Antibody variants modelled against shikimate kinase

The binder covered a patch of shikimate kinase, a bacterial enzyme from Gammaproteobacteria, built mostly from helices. Nonpolar isoleucines sat in the patch beside charged lysines and glutamates, with a methionine-bearing loop at the edge. The binder was an antibody Fv, its heavy chain written HC and its light chain LC. Nothing described here was made or tested: structures and binding effects alike were computed.

Target sequence: MHSKIYVYMMIYLIGPMGSGKTTIGKILSSRLKYQFFDTDEAIKKKIGMSISSIFDKQGESGFRIIESQILEELSIKPKSIISTGGGIVLMKENRVIMKNGTCIYLKIDFDEQLKRLANSDDRPLVSKNSDGSIEKTNEAREPFFLDLADIVIDTSKLNENEVTQQIISSLKSKNEN

Starting binder sequence: VH: QVQLVQSGAEVKKPGSSVKVSCKASGGTFSSYFFSWVRQAPGQGLEWMGWILTDEGMANYAQKFQGRVIITADESSNTAYMELNSLKSEDTAVYYCAKGPPPGPGEPSSGSFSYFDIWGQGTMVTVSS VL: DIVLTQTPLSLPVSLGDQASISCRSSQSIIPILGNAYFHWYLQKPGQSPKLLIYKVSNRASGVPDRFSGSGSGTDFTLKISRVEAEDLGVYFCSQYHPLFGITFGAGTKLELK

Residues were numbered sequentially along each chain. In the starting model, HC Phe33, Trp50, Met57 and Phe112 gathered around target Ile65. HC Glu55 hydrogen-bonded to the backbone of target Lys92, and HC Asn59 to target Gln58 and Ser61. On the other side, LC Leu33 lay against target Glu72, Glu73 and Ile76, LC Pro98 against target Ile47 and Ile66, and LC Leu99 against target Ile47, Met49, Ile54 and Lys57. This design was the first baseline.

1. The first mutation was HC Ser108Arg, in CDR-H3. Ser108 had made a backbone hydrogen bond to target Glu72. Following HC Ser108Arg, the target was predicted to be bound better than by the baseline, so the variant became the new baseline. Arg108 packed on target Glu93 and formed a salt bridge with it. HC Glu55 also gained contacts with target Met91, Lys92 and the backbone of Glu93, while HC Phe33 and Met57 lost their packing on Ile65. The likely reason was charge: a positive side chain now faced an acidic one.

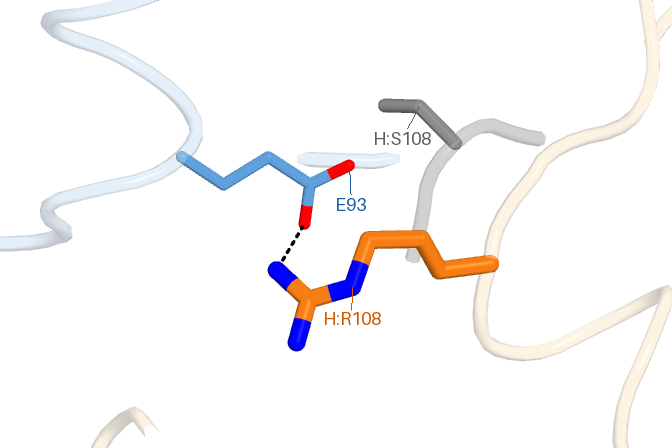
Close-up of HC Ser108Arg with the old binder laid onto the new pose, showing the old side chain in gray, the new one in orange and target Glu93 in blue. The close-ups each come from a single predicted structure, whose polar contacts are dashed; a bond that most other predictions lack is treated as absent in the text.

2. The next mutation was LC Pro98Trp, in CDR-L3, where Pro98 packed on target Ile47. With LC Pro98Trp, the overall complex was predicted to be much more loosely bound, and the baseline stayed. The model could not place Trp98 with confidence, so there were no new contacts to interpret. A side chain this much larger than proline may have been hard to accommodate.

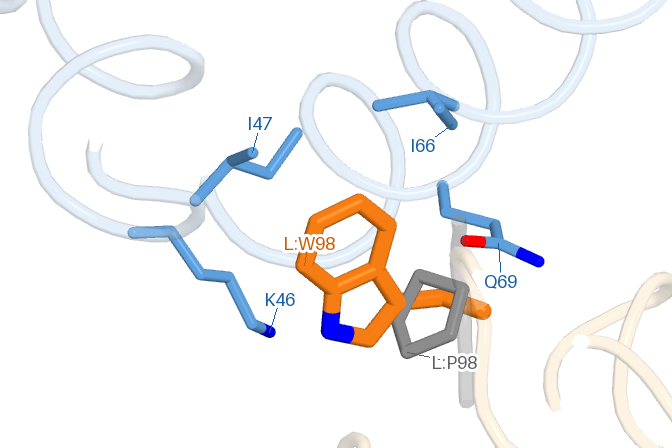
Close-up of LC Pro98Trp with target Lys46, Ile47, Ile66 and Gln69.

3. Two CDR-L1 mutations came together: LC Pro31Val + LC Ile32Leu. Pro31 had made a backbone hydrogen bond to target Lys46, and Ile32 had packed on target Gln69. The double variant was predicted to be a weaker binder than the baseline, which was kept. Yet Val31 held the same backbone bond, and Leu32 packed on both Lys46 and Gln69. HC Glu55 lost its bond to the backbone of target Glu93, but packing was gained elsewhere, on Ile65 and Ile66. These contacts did not account for the result, and the two mutations could not be separated.

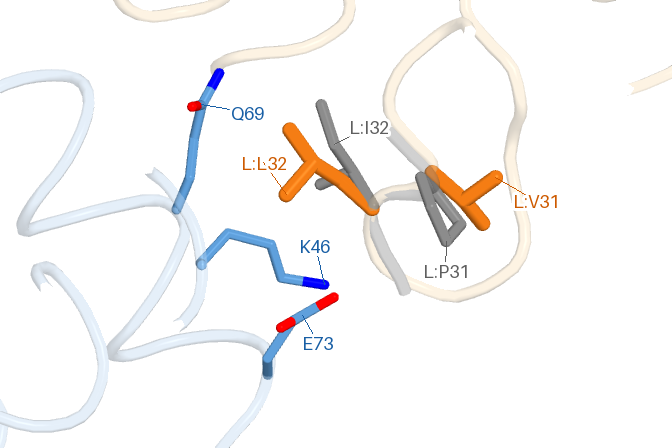
Close-up of LC Pro31Val and LC Ile32Leu with target Lys46, Gln69 and Glu73.

4. The next variant carried LC Leu33Tyr + LC Pro98Arg. Leu33 had packed on target Glu72, Glu73 and Ile76 and made a backbone hydrogen bond to Glu73; Pro98 had packed on target Ile47. Following this pair, the target was predicted to be bound far worse than by the baseline, which remained in place. Neither new side chain could be positioned reliably. Arg98 would have brought charge to a nonpolar contact, a plausible cost, but the pair left the blame undivided.

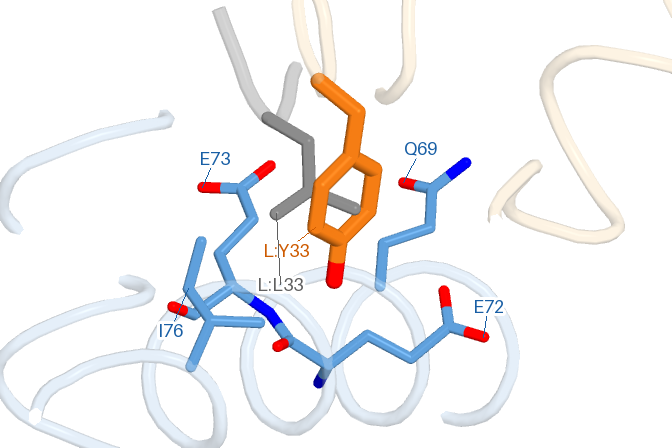
Close-up of LC Leu33Tyr with target Gln69, Glu72, Glu73 and Ile76.

5. HC Glu55Asp + HC Arg108Ser followed, the second restoring the original serine. Glu55 had packed on target Met91 and Lys92 and hydrogen-bonded to the backbones of Lys92 and Glu93; Arg108 had held its salt bridge with Glu93. With both mutations, the overall complex was modelled as much more loosely bound, and the baseline was unchanged. No dependable placement emerged for either residue. Removing the positive charge near Glu93 probably contributed, while the share due to the shorter Asp55 stayed unknown.

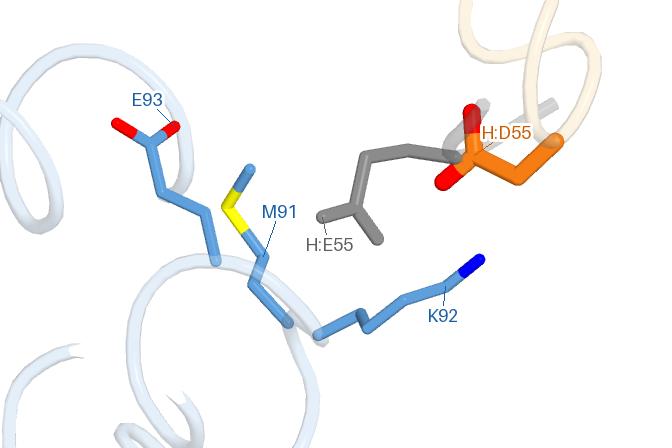
Close-up of HC Glu55Asp, laid onto the earlier design's pose, with target Met91, Lys92 and Glu93.

6. The light chain then took LC Pro31Gln + LC Tyr96Trp. Pro31 supplied the backbone hydrogen bond to target Lys46, and Tyr96 hydrogen-bonded to target Gln69. This variant was predicted to be a far weaker binder than the baseline, and it was not carried forward. Gln31 kept its backbone bond, but Trp96 only grazed target Ile65. HC Glu55 lost its packing on Met91 and Lys92 and its bond to the backbone of Glu93, though HC Phe33 regained Ile65. The lost polar contact with Gln69 may have mattered, but the mutations were not tried apart.

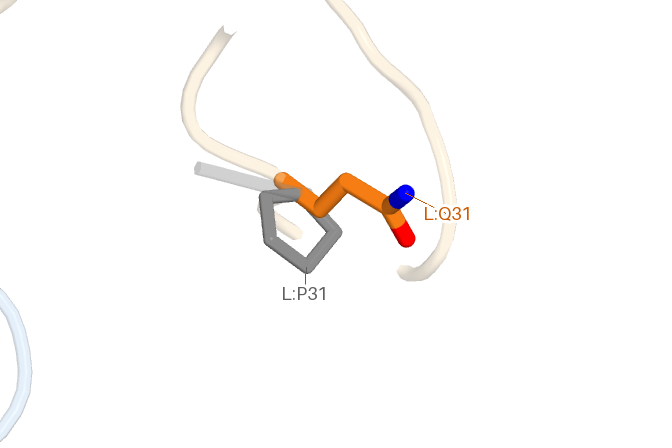
Close-up of LC Pro31Gln, with no target residue close enough to be drawn.

7. HC Met57Asn changed a CDR-H2 residue that packed on target Ser61 and Arg64. Following this mutation, the target was predicted to be bound worse than by the baseline, which was retained. Asn57 hydrogen-bonded to Ser61 and packed on Ser61 and Ile65, while HC Ser109 lost its hydrogen bond to target Gln69. A likely reason was that the smaller, polar asparagine offered less nonpolar surface than methionine.

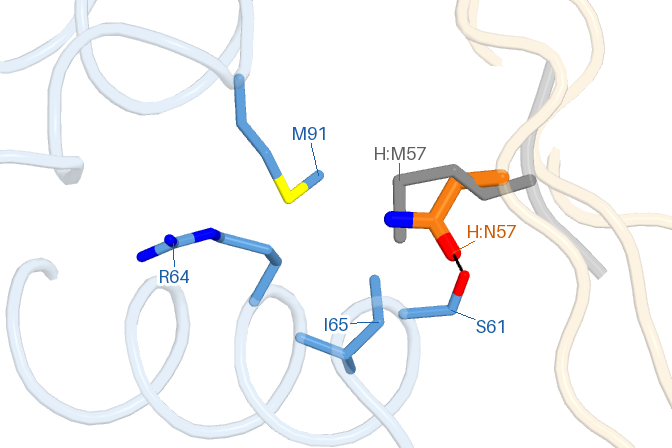
Close-up of HC Met57Asn with target Ser61, Arg64, Ile65 and Met91.

8. HC Glu55Val + LC Leu33Glu altered both chains. Glu55 had its packing on target Met91 and Lys92 and its bonds to the backbones of Lys92 and Glu93; Leu33 packed on target Glu72, Glu73 and Ile76, with a backbone bond to Glu73. With this pair, the overall complex was predicted to be much more loosely bound, and the baseline stood. Neither replacement settled into a trustworthy position. Glu33 would have put negative charge beside two target glutamates, a probable penalty, though the effects remained entangled.

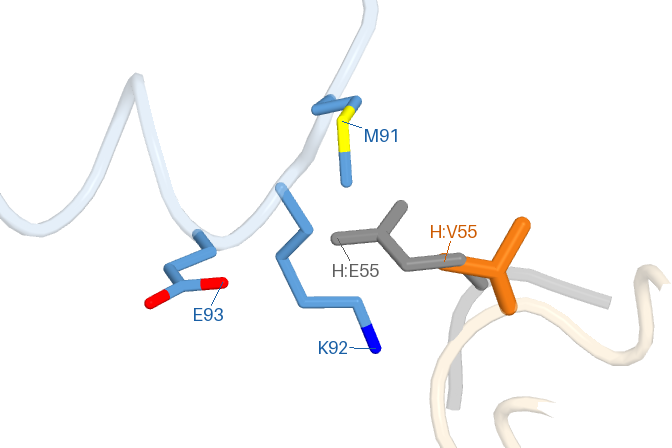
Close-up of HC Glu55Val, laid onto the earlier design's pose, with target Met91, Lys92 and Glu93.

9. LC Pro98Arg was now tried alone, replacing the proline that packed on target Ile47. The variant was predicted to be a far weaker binder than the baseline, so Pro98 was kept. Again the model gave Arg98 no reliable placement. Charge suited this nonpolar contact poorly, it seemed. The mutation alone was enough for a large predicted loss, so the earlier pair with Leu33Tyr said little about Tyr33.

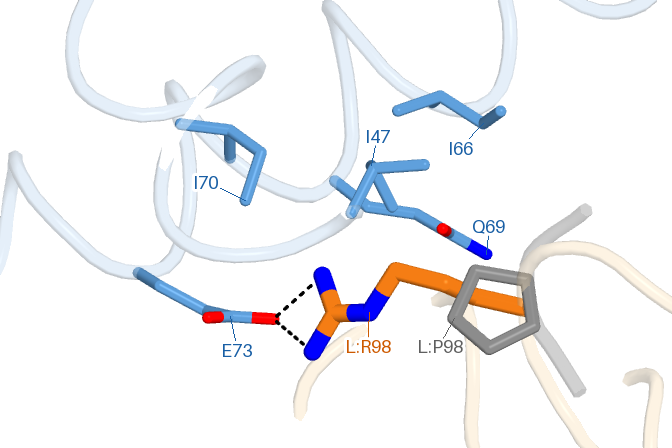
Close-up of LC Pro98Arg with target Ile47, Ile66, Gln69, Ile70 and Glu73.

10. HC Tyr32Asn + HC Ser113Thr changed two residues, in CDR-H1 and CDR-H3, that had no steady contact with the target. Following these mutations, the target was predicted to be bound better than by the baseline, and the variant took its place. Neither Asn32 nor Thr113 touched the target steadily either. Instead, HC Phe33 and Met57 regained packing on target Ile65, and HC Asn59 regained its bond to the backbone of Gln58; HC Glu55 lost its bond to the backbone of Glu93. Any benefit was presumably indirect, and the pair did not show which mutation brought it.

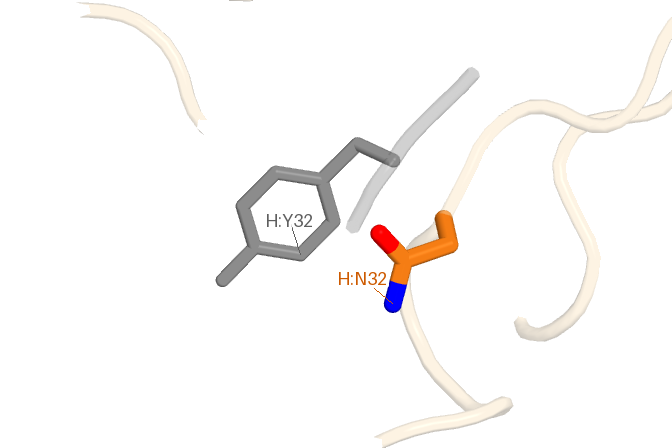
Close-up of HC Tyr32Asn, with no target residue close enough to be drawn.

11. The next variant joined HC Ser109Leu + LC Pro31Glu. Ser109 had packed on and hydrogen-bonded to target Gln69; Pro31 had its backbone bond to target Lys46. With both mutations, the overall complex was modelled as more tightly bound, and this became the baseline. Leu109 packed on target Ile65, Ser68 and Glu93 and made a backbone hydrogen bond to Gln69. Glu31 kept the backbone bond to Lys46. HC Ser31 gained a hydrogen bond to target Lys92, and HC Arg108 reached Ile97. Leucine's nonpolar surface probably suited Ile65, but Glu31's share was not isolated.

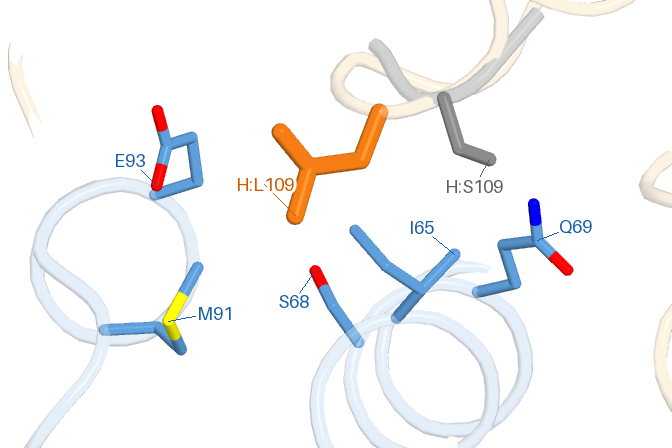
Close-up of HC Ser109Leu with target Ile65, Ser68, Gln69, Met91 and Glu93.

12. HC Gly110Leu + LC Pro98Trp came next. Gly110 had only brushed target Gln69, while Pro98 packed on target Ile47 and Ile66. The double variant was predicted to be a far weaker binder than the baseline, which was kept. This time both side chains were placed: Leu110 packed on Gln69, and Trp98 on Lys46, Ile47 and Ile66. HC Asn59 lost its hydrogen bond to Gln58, but HC Arg108 regained its salt bridge with Glu93. The contacts did not explain so large a drop; Trp98 had already fared badly alone, on an earlier baseline.

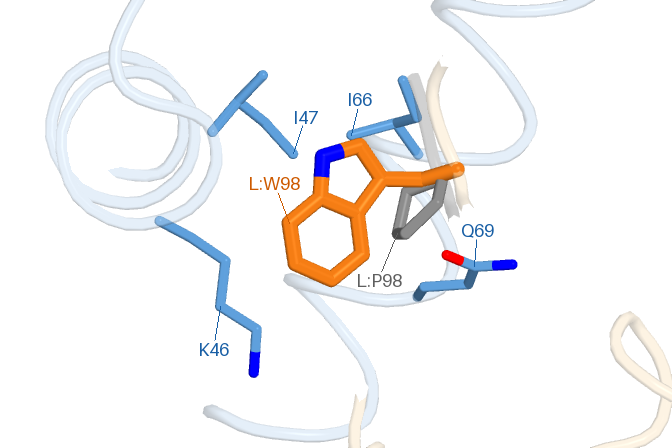
Close-up of LC Pro98Trp with target Lys46, Ile47, Ile66 and Gln69.

13. HC Phe112Ile replaced a CDR-H3 aromatic that packed on target Ile65. Following this mutation, the target was predicted to be bound far worse than by the baseline, so Phe112 stayed. Ile112 made only marginal contact with Ile65 and Gln69. HC Leu109 lost its backbone bond to Gln69, and HC Asn59 its bond to Ser61. The smaller, non-aromatic side chain probably covered Ile65 less well.

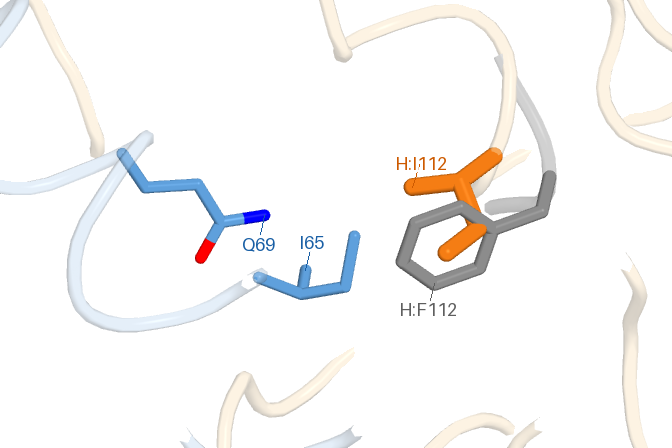
Close-up of HC Phe112Ile with target Ile65 and Gln69.

14. HC Asp54Trp removed a CDR-H2 acid that formed a salt bridge with target Lys92. With this mutation, the overall complex was predicted to be more loosely bound, and Asp54 was retained. Trp54 still packed on Lys92, and HC Glu55 gained bonds to the backbones of Lys92 and Glu93. However, HC Ser31 lost its hydrogen bond to Lys92, and HC Leu109 its packing on Ile65. Neutral tryptophan could not replace the lost charge pairing, a likely part of the cost.

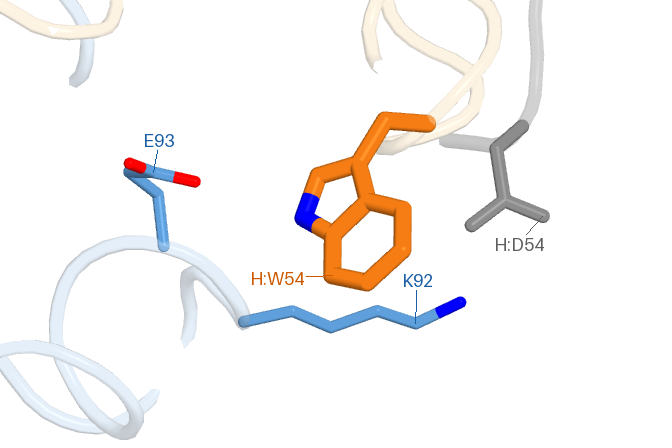
Close-up of HC Asp54Trp with target Lys92 and Glu93.

15. HC Phe112Ile + LC Pro98Trp combined two mutations already seen. Phe112 packed on target Ile65, and Pro98 on target Ile47 and Ile66. The variant was predicted to be a far weaker binder than the baseline, which did not change. Neither new residue had a pose worth interpreting. The loss agreed with the large drop predicted for each mutation alone, and probably reflected poorer fit at both nonpolar contacts.

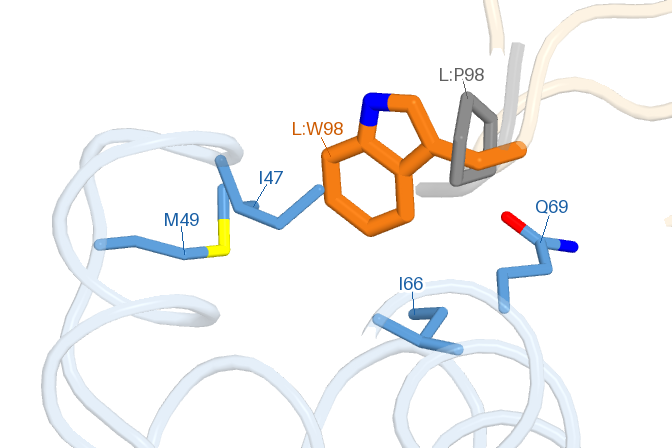
Close-up of LC Pro98Trp with target Ile47, Met49, Ile66 and Gln69.

16. HC Phe112Tyr kept the aromatic ring but added a hydroxyl, at the position that packed on target Ile65. Following this mutation, the target was predicted to be bound far worse than by the baseline, and Phe112 was kept. Tyr112 hydrogen-bonded to target Gln69 but lost its packing on Ile65. HC Met57 also left Ile65, and HC Asn59 lost its bonds to Ser61 and the backbone of Gln58. The added polarity probably drew the residue away from its nonpolar partner.

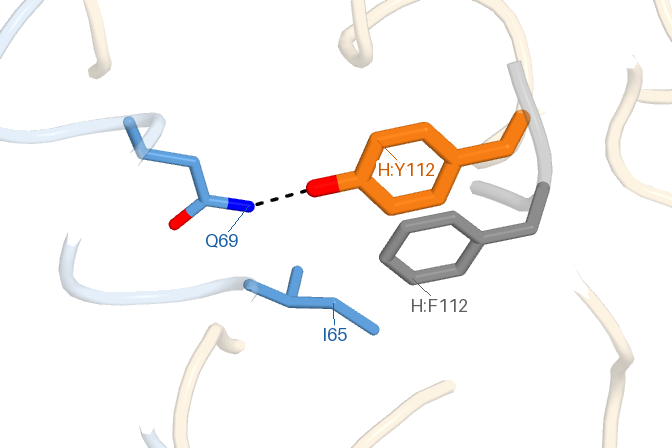
Close-up of HC Phe112Tyr with target Ile65 and Gln69.

The overall best was the variant from trial 11, predicted to bind far better than the starting design. It carried HC Tyr32Asn, Ser108Arg, Ser109Leu and Ser113Thr, with LC Pro31Glu.

Final binder sequence: VH: QVQLVQSGAEVKKPGSSVKVSCKASGGTFSSNFFSWVRQAPGQGLEWMGWILTDEGMANYAQKFQGRVIITADESSNTAYMELNSLKSEDTAVYYCAKGPPPGPGEPRLGSFTYFDIWGQGTMVTVSS VL: DIVLTQTPLSLPVSLGDQASISCRSSQSIIEILGNAYFHWYLQKPGQSPKLLIYKVSNRASGVPDRFSGSGSGTDFTLKISRVEAEDLGVYFCSQYHPLFGITFGAGTKLELK

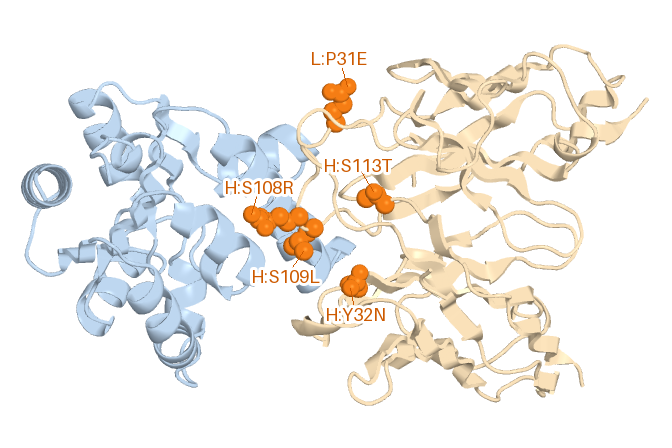
The whole final complex, with the target in pale blue, the binder in pale orange and the side chains that differ from the start as orange spheres.

What this target wants from a binder, as far as the predictions go, is a nonpolar centre with matched charge at its rim. Around target Ile65, they favored phenylalanine at HC 112 over both isoleucine and tyrosine, and methionine over asparagine at HC 57. Leucine at HC 109 fitted the same pattern, though it arrived with LC Pro31Glu. Near target Lys92 and Glu93, they favored an acid at HC 54 and arginine at HC 108. HC Glu55 and LC Leu33 were changed only in combinations that did badly, so keeping them is prudent rather than proven. At LC 98, beside target Ile47 and Ile66, compact proline was favored; arginine and tryptophan each brought a large predicted loss, even where tryptophan gained contacts. LC 31 bonded to target Lys46 through its backbone whichever residue was tried, so its best side chain remains open. The things to avoid are bulk or charge at LC 98, polarity at HC 112, and the loss of charge pairing near Lys92 and Glu93.